Engineer: The target's only tryptophan sits in a helix at the binding site, beside loops rich in lysine and arginine. The protein is an RNA-binding S4 domain-containing protein from a candidate division Zixibacteria bacterium, and the binder is a nanobody, numbered sequentially along its chain.

Target: MRIDDYLSTVFLIKRRTVAKDWIQAGKVRLNGGRTKPGHDVNAGDLIEIYYKNHKLKVEVLEVPGKSIPKAQAENYYKPIEDLEV

Starting nanobody: QVQLVESGGGSVQAGGSLRLSCAASGSIDDFANMAWFRQAPGKGREGVAVISDGGDYADAVKGRFTISQDNAKNTLYLQMNSLKPEDTAMYYCAAIYYYRPSFESIAGSKSVYWGQGTQVTVSS

Here is the predicted structure of the unmutated complex.
Amino acid sequence: MRIDDYLSTVFLIKRRTVAKDWIQAGKVRLNGGRTKPGHDVNAGDLIEIYYKNHKLKVEVLEVPGKSIPKAQAENYYKPIEDLEV
Amino acid sequence: QVQLVESGGGSVQAGGSLRLSCAASGSIDDFANMAWFRQAPGKGREGVAVISDGGDYADAVKGRFTISQDNAKNTLYLQMNSLKPEDTAMYYCAAIYYYRPSFESIAGSKSVYWGQGTQVTVSS
């Protein structure tokens, strides 16, 4: 699954188009590095998201095969770091 | 920097109505959750309403309060009808970029943006 699709599918970013824009703006890191919207995500990957005043770092627990209910979103990633920046 | 500014609070008699507004400095359409919380004197902050399909509400306000948003005006609203003295509180707008499944998980997150609050006072 592409990282832009993953981020929206697990509700870490509201929409896929917003996720693409944020990745292209350098607000998303994959395993410590810059990434592209089309880059694949695997279980065990580390994703850093730079929201405006916050940094969230998550470990990918599972990559969904399809859309998921919002109530299940937390099954797919584990927060590692949640900092005000 | 994200800023949320509440307005529309005030004093009203029981049975009255108020409409709260929350203006955001950025696009509110980017947030996965927007919500209203309230805090009465000497109590903890409690969830009131969260924006979703049809809205989710605390039991105490269900059927009386309506949450909505206007993306063109970049504003979240809380319509409060049939107000009761127990609705007296400071009301806070909350926003977060990713989904949290409950009021408790929203309020417990360091990633939540909070407004300064607007006072609602309901007299009998």

Analyst: Every structure and every change in binding here is computed rather than measured. The starting nanobody has no reliably predicted position on the target.

Engineer: Does the design with F31W and A32F in CDR1 and Y99H in CDR3 retain less affinity than the start?

Analyst: No, it is predicted to hold far more, and becomes the current lead. Binder Phe32 rests against target Phe11, Ile13 and Lys14, offering a broad nonpolar surface that alanine lacks. Binder His99 pairs backbone to backbone with target Phe11, lies against it and Lys70, and hydrogen-bonds to the Lys70 backbone. Trp31 only grazes target Lys14. All three substitutions carry forward, with no way to divide the credit.

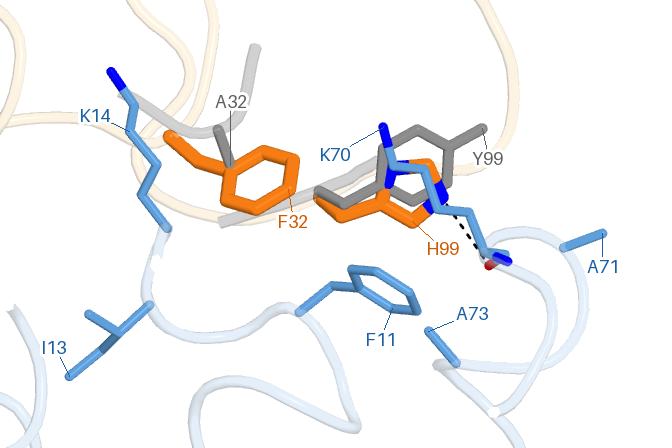
Y99H and A32F near target Phe11, Ile13, Lys14 and Lys70, with old side chains gray, new ones orange and target residues blue. Throughout, dashed lines are the polar contacts of just the one model drawn; the description keeps to bonds found in a majority of the models.

Engineer: How do D29G in CDR1 and S111E in CDR3 alter the interaction?

Analyst: The predicted interaction is greatly diminished, with no dependable pose left. Binder Asp29 forms salt bridges with target Lys14 and Arg15, which glycine cannot do. Ser111 hydrogen-bonds to target His54 and Asp82, where glutamate could bring like charges together. Either change might be responsible.

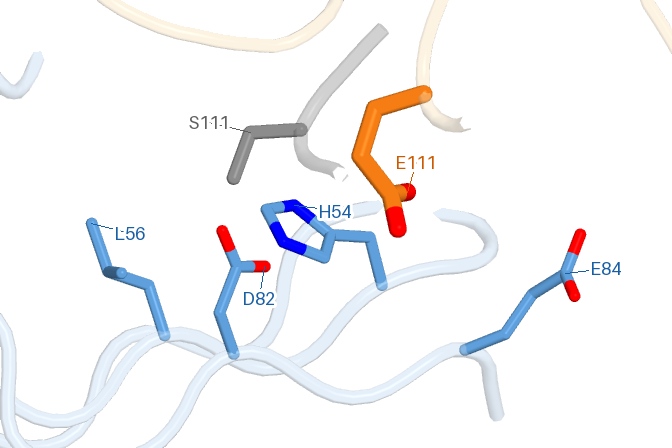
S111E near target His54, Asp82 and Glu84.

Engineer: After D30W and Y97V, does the binder attach better?

Analyst: No, it is predicted to attach far less well. Trp30 still touches target Lys52 but cannot make Asp30's salt bridge to it. Val97 keeps Tyr97's contact with target Tyr51 and His54, yet loses both the packing and the backbone hydrogen bond at Lys52. Binder Asp29 also parts from target Arg15, and new contacts through binder Trp31 and Tyr113 apparently do not compensate.

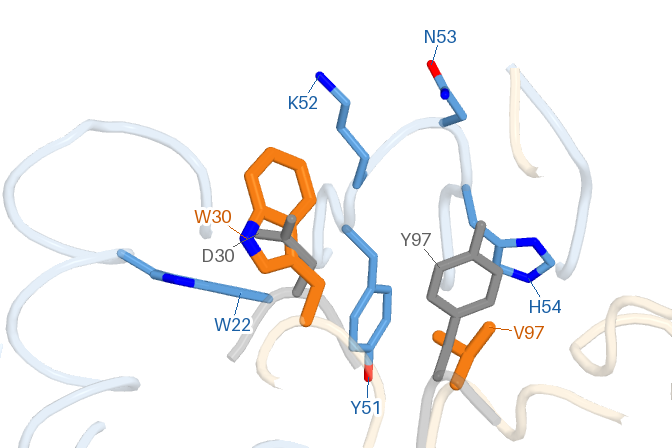
Y97V and D30W near target Trp22, Tyr51, Lys52 and His54.

Engineer: Is S52D, in CDR2, an improvement?

Analyst: No, a predicted regression. Binder Ser52 has no lasting contact, and aspartate gains a salt bridge to target Lys70. However, binder Ile28, Asp29 and Asp30 lose contacts with target Lys14, Val18 and Lys52 respectively. The new bridge may pull the nanobody away from its CDR1 grip.

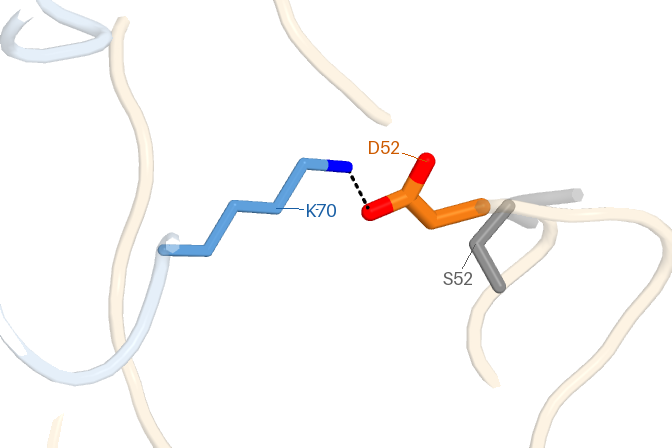
S52D beside target Lys70.

Engineer: What does Y98K, in CDR3, do to recognition of the target?

Analyst: Predicted recognition suffers badly, and the pose becomes uncertain. Binder Tyr98 nestles against target Leu12, Tyr51 and Leu56. That largely hydrophobic patch probably favors a broad ring over a flexible chain whose charged tip needs water.

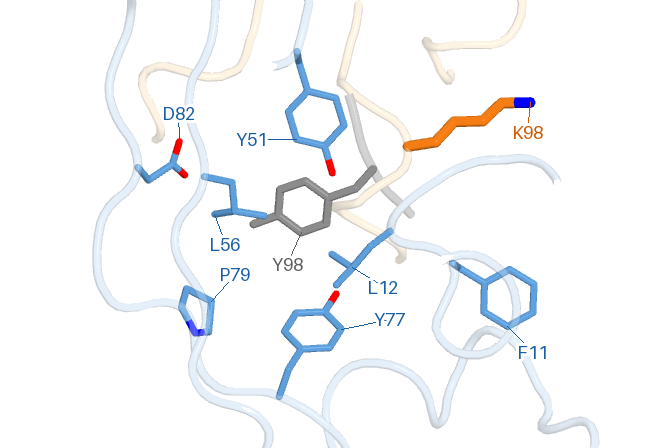
Y98K near target Leu12, Tyr51, Leu56 and Tyr77.

Engineer: Does the design with Y97F, Y98I and S109P retain less affinity than the current lead?

Analyst: Yes, far less is predicted, and no clear pose emerges. Phe97 removes the hydroxyl from a ring lying against target Tyr51, Lys52 and His54, while Ile98 removes the ring beside target Leu12. Binder Ser109 has no stable contact, but proline could constrain CDR3. These effects cannot be separated.

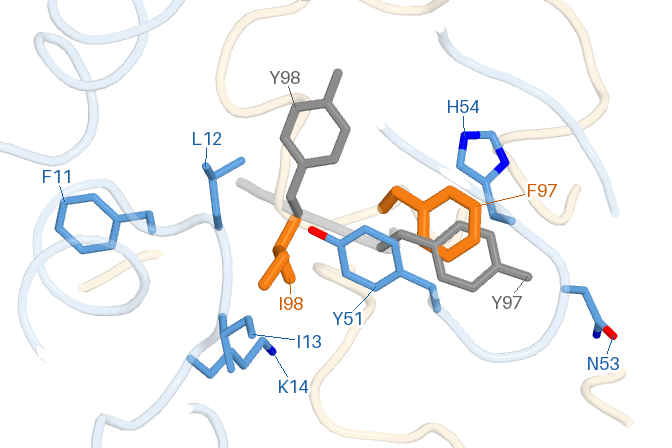
Y98I and Y97F near target Leu12, Tyr51 and His54.

Engineer: How do F32L, Y98F and S109F alter the interaction?

Analyst: It is sharply diminished in the prediction, again without a settled pose. Leu32 offers less surface to target Phe11 and Ile13, Phe98 lacks tyrosine's hydroxyl, and Phe109 adds bulk at a position with no regular contact. Staying hydrophobic is apparently not enough for this combination.

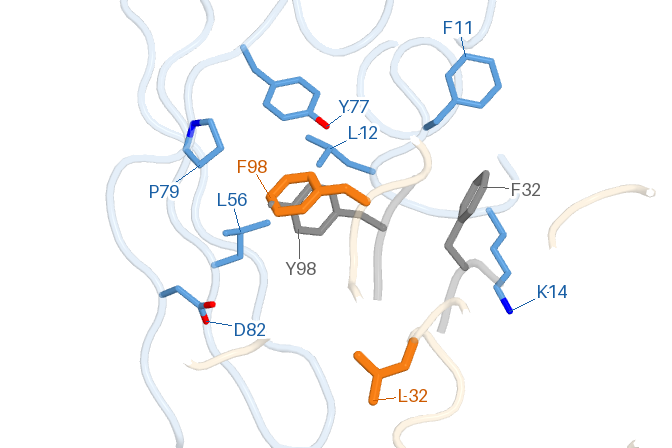
Y98F and F32L near target Phe11, Leu12, Lys14 and Leu56.

Engineer: With S105R and K110R, both in CDR3, does the binder attach better?

Analyst: Yes, it is predicted to attach better, and both substitutions enter the current lead. Binder Ser105 has no consistent partner, whereas the long, positive Arg105 reaches target Glu74 for a salt bridge. Lys110 only brushes target His54 and Asp82, while Arg110 makes a backbone hydrogen bond with His54. Either could contribute.

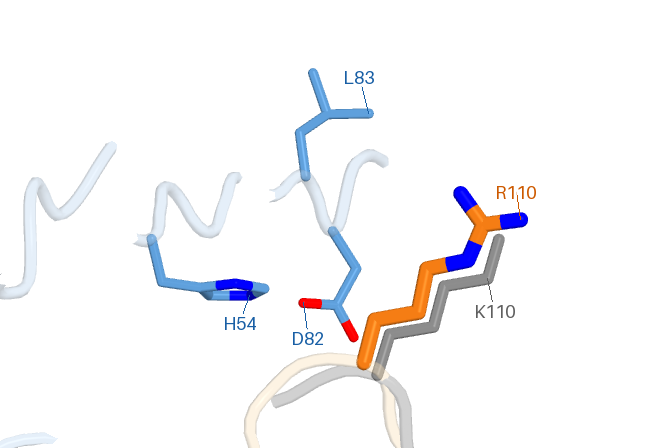
K110R near target His54, Asp82 and Leu83.

Engineer: Do F32K and R100L together represent an improvement?

Analyst: No, a large predicted regression, with no reliable pose. Lys32 replaces the ring against target Phe11 and Ile13 with a positive charge near target Lys14 and Lys70. Leu100 gives up binder Arg100's salt bridge to target Glu74.

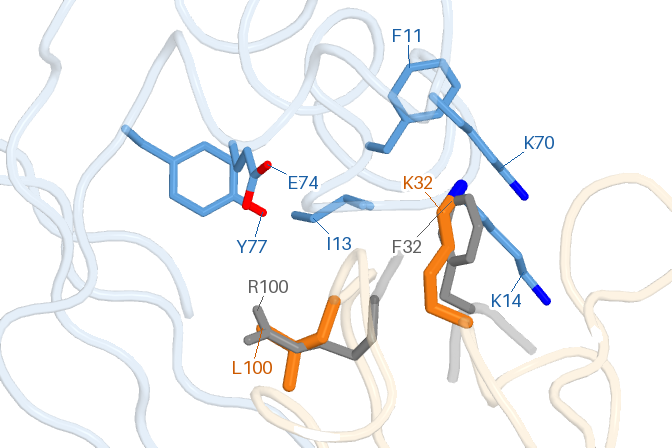
F32K and R100L near target Phe11, Ile13, Lys70 and Glu74.

Engineer: What does R100L alone do to recognition?

Analyst: Predicted recognition improves, and this becomes the current lead. The salt bridge to target Glu74 goes and Leu100 finds no steady partner, so the contacts do not explain the gain. Binder Arg105 also pairs with Glu74, perhaps making Arg100 redundant. The result points to F32K as the cause of the previous loss.

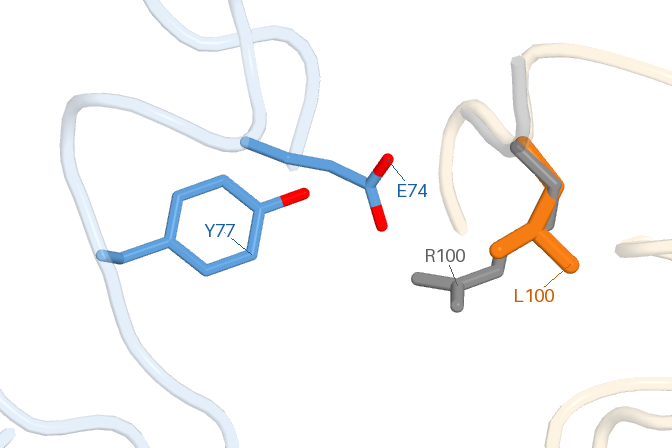
R100L near target Glu74 and Tyr77.

Engineer: Does the design with S52D, G54D and H99F retain less affinity?

Analyst: No, its predicted affinity is about the same, and the current lead stays. Binder Asp52 bridges to target Lys70, while binder position 54 has no lasting contact as glycine or aspartate. Phe99 keeps the backbone pairing with target Phe11 and the packing on Phe11 and Lys70, but drops histidine's hydrogen bond to the Lys70 backbone. That bond seems dispensable here, though gains and losses may cancel.

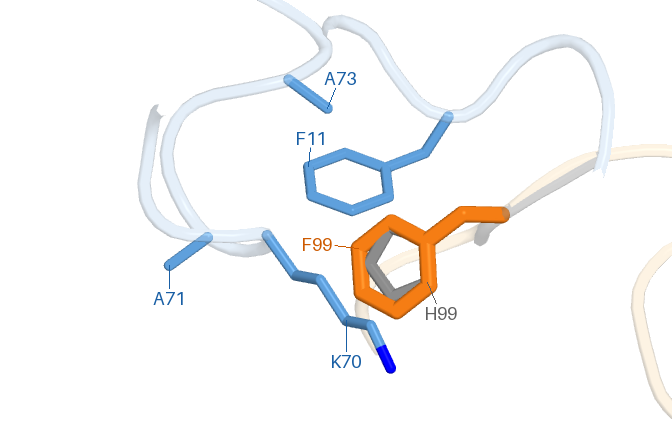
H99F near target Phe11, Lys70 and Ala73.

Engineer: How do D30Y and Y97H alter the interaction?

Analyst: The modelled interaction is greatly diminished, and the pose is no longer well defined. Tyr30 cannot replace Asp30's salt bridge to target Lys52, and His97 offers a smaller, more polar ring to target Tyr51 and His54. These two binder positions again change together, so neither takes the blame alone.

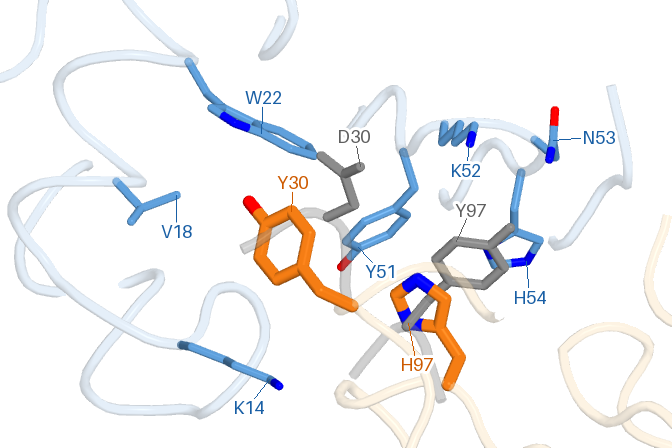
Y97H and D30Y near target Trp22, Tyr51, Lys52 and His54.

Engineer: With S52D alone on the current lead, does the binder attach better?

Analyst: No, it is predicted to attach less well. As before, binder Asp52 gains the bridge to target Lys70 while CDR1 loses contacts with target Lys14, Val18 and Lys52. The repeat supports a trade-off, one that the accompanying G54D and H99F may offset in the three-substitution design.

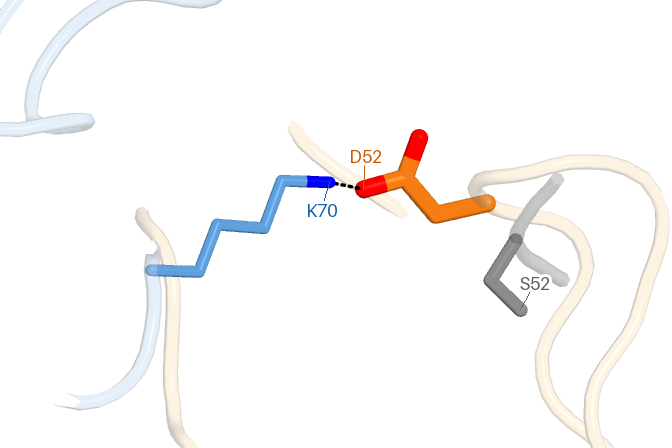
S52D beside target Lys70.

Engineer: Is the combination of H99Y, P101G and R110N an improvement?

Analyst: No, a large predicted regression. Tyr99 keeps the backbone pairing with target Phe11 but lacks the hydrogen bond to Lys70. Gly101 loses proline's contact with target Glu74 and may loosen CDR3. Asn110 only skims target His54 and Asp82, as Arg110 does in the current lead. Binder Phe32 also slips off target Ile13. Since Phe99 lacks the same hydrogen bond, its loss is unlikely to be the whole explanation.

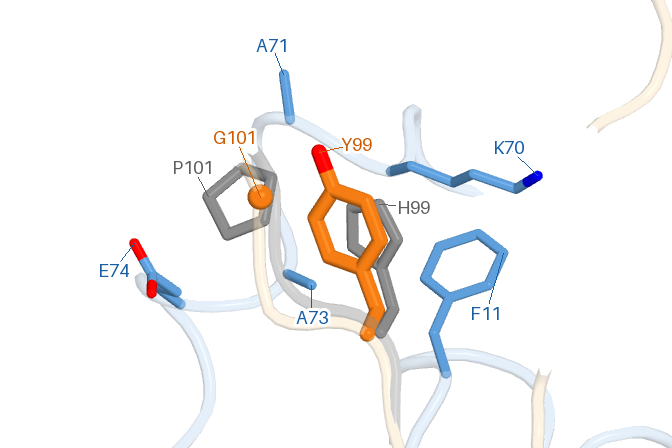
H99Y and P101G near target Phe11, Lys70 and Glu74.

Engineer: What do H99Y, G108R and R110P do to recognition?

Analyst: Predicted recognition suffers badly. Tyr99 keeps the backbone pairing but loses its packing on target Phe11 and the hydrogen bond to Lys70. Arg108, like glycine, finds no steady partner, and Pro110 leans on target Asp82. Replacing glycine and adding proline could distort CDR3. Tyr99 is also suspect, appearing in both these designs and the start, but is never isolated.

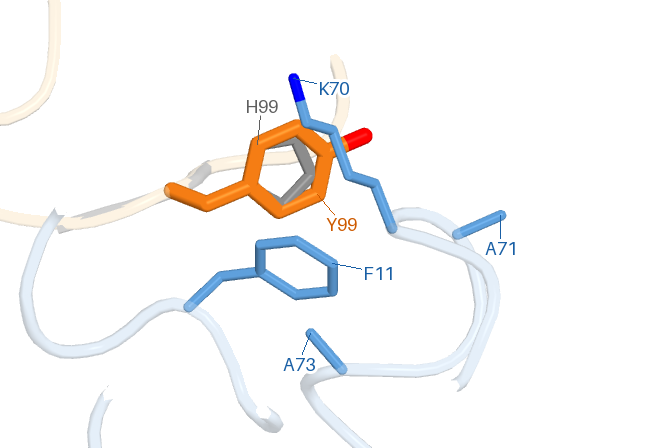
H99Y near target Phe11, Lys70 and Ala71.

Engineer: Does the design with I28Y, W31D and Y97W retain less affinity?

Analyst: Yes, far less is predicted, with no convincing pose. Binder Ile28 makes a backbone hydrogen bond with target Lys14, which a bulkier tyrosine might displace. Asp31 replaces a ring that hardly meets the target but may support CDR1, and Trp97 may crowd target Tyr51 and His54.

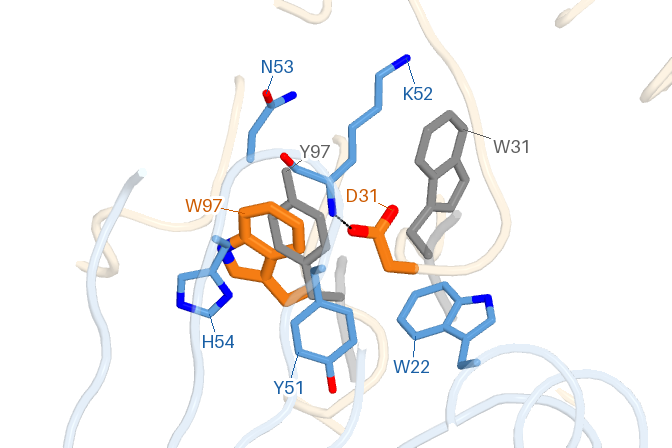
Y97W and W31D near target Trp22, Tyr51 and His54.

Engineer: How do G26P, W31V and Y113K alter the interaction?

Analyst: The predicted interaction is greatly diminished. Pro26 loses glycine's faint contact with target Lys52, Val31 grazes target Lys14 as tryptophan does, and binder position 113 stays unengaged. The clearer losses are nearby: binder Val2 leaves target Lys52, Ile28 leaves Lys14 and Asp29 leaves Arg15, although Asp30 gains contact with target Trp22. This suggests a shifted CDR1.

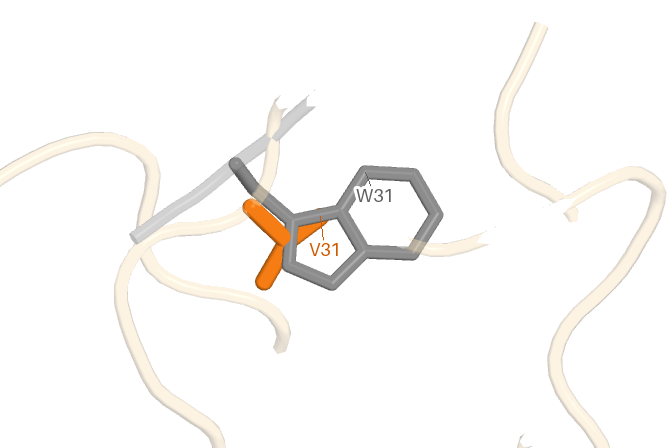
W31V, with no target residue close enough to be drawn.

Engineer: After G54D in CDR2 and V112T in CDR3, does the binder attach better?

Analyst: No, it is predicted to attach far less well. Neither position has a stable target contact before or after, so direct contacts do not explain it. Binder Val2, Ile28 and Asp29 lose their holds on target Lys52, Lys14 and Val18 respectively, hinting at an indirect change in loop shape or orientation.

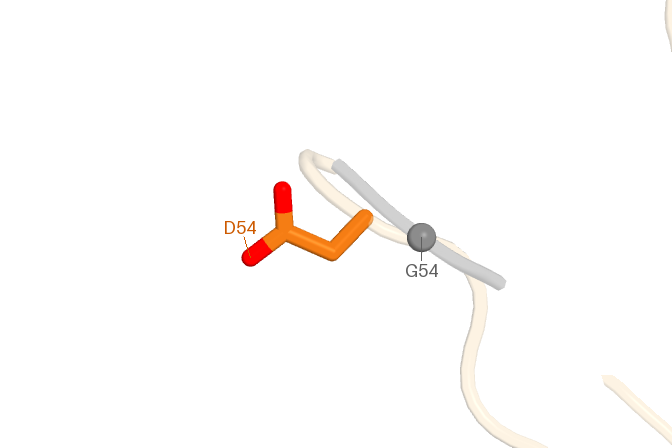
G54D, with no target residue close enough to be drawn.

Engineer: Which design is best overall?

Analyst: The one carrying F31W, A32F, Y99H, R100L, S105R and K110R. It is predicted to bind far better than the start, with a confidently modelled interface.

Final nanobody: QVQLVESGGGSVQAGGSLRLSCAASGSIDDWFNMAWFRQAPGKGREGVAVISDGGDYADAVKGRFTISQDNAKNTLYLQMNSLKPEDTAMYYCAAIYYHLPSFERIAGSRSVYWGQGTQVTVSS

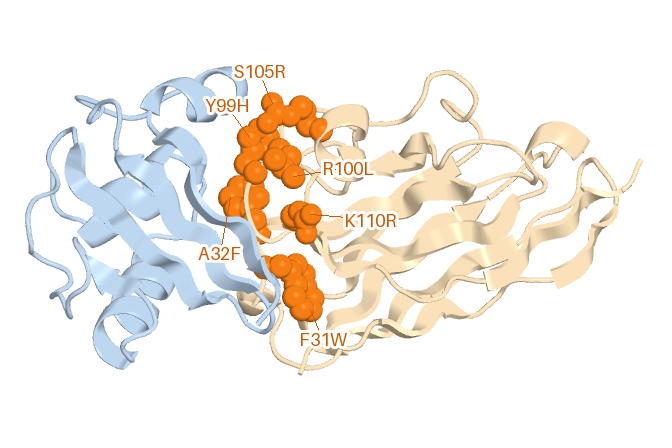
The whole final complex, with the target pale blue, the binder pale orange and side chains that differ from the start as orange spheres.

Engineer: What does this target want from a binder?

Analyst: The predictions favor aromatic rings on its nonpolar patches: binder Phe32 against target Phe11 and Ile13, Tyr98 against Leu12, Tyr51, Leu56 and Tyr77, and Tyr97 against Tyr51 and His54. Binder position 99 pairs with the Phe11 backbone and suits histidine, or possibly phenylalanine.

Around those rings they favor complementary polar groups: binder Asp29 and Asp30 for target Arg15 and Lys52, Arg105 for Glu74, and a small Ser111 for His54 and Asp82. Leucine is preferred to arginine at binder position 100. Much of this rests on combined substitutions, so individual contributions remain uncertain.

They argue against lysine at binder positions 32 and 98, and against adding Asp52 alone, whose salt bridge comes at the expense of CDR1 contacts. Even residues with little target contact call for care, since changing them can disturb CDR1's modelled hold on target Lys14, Arg15 and Val18.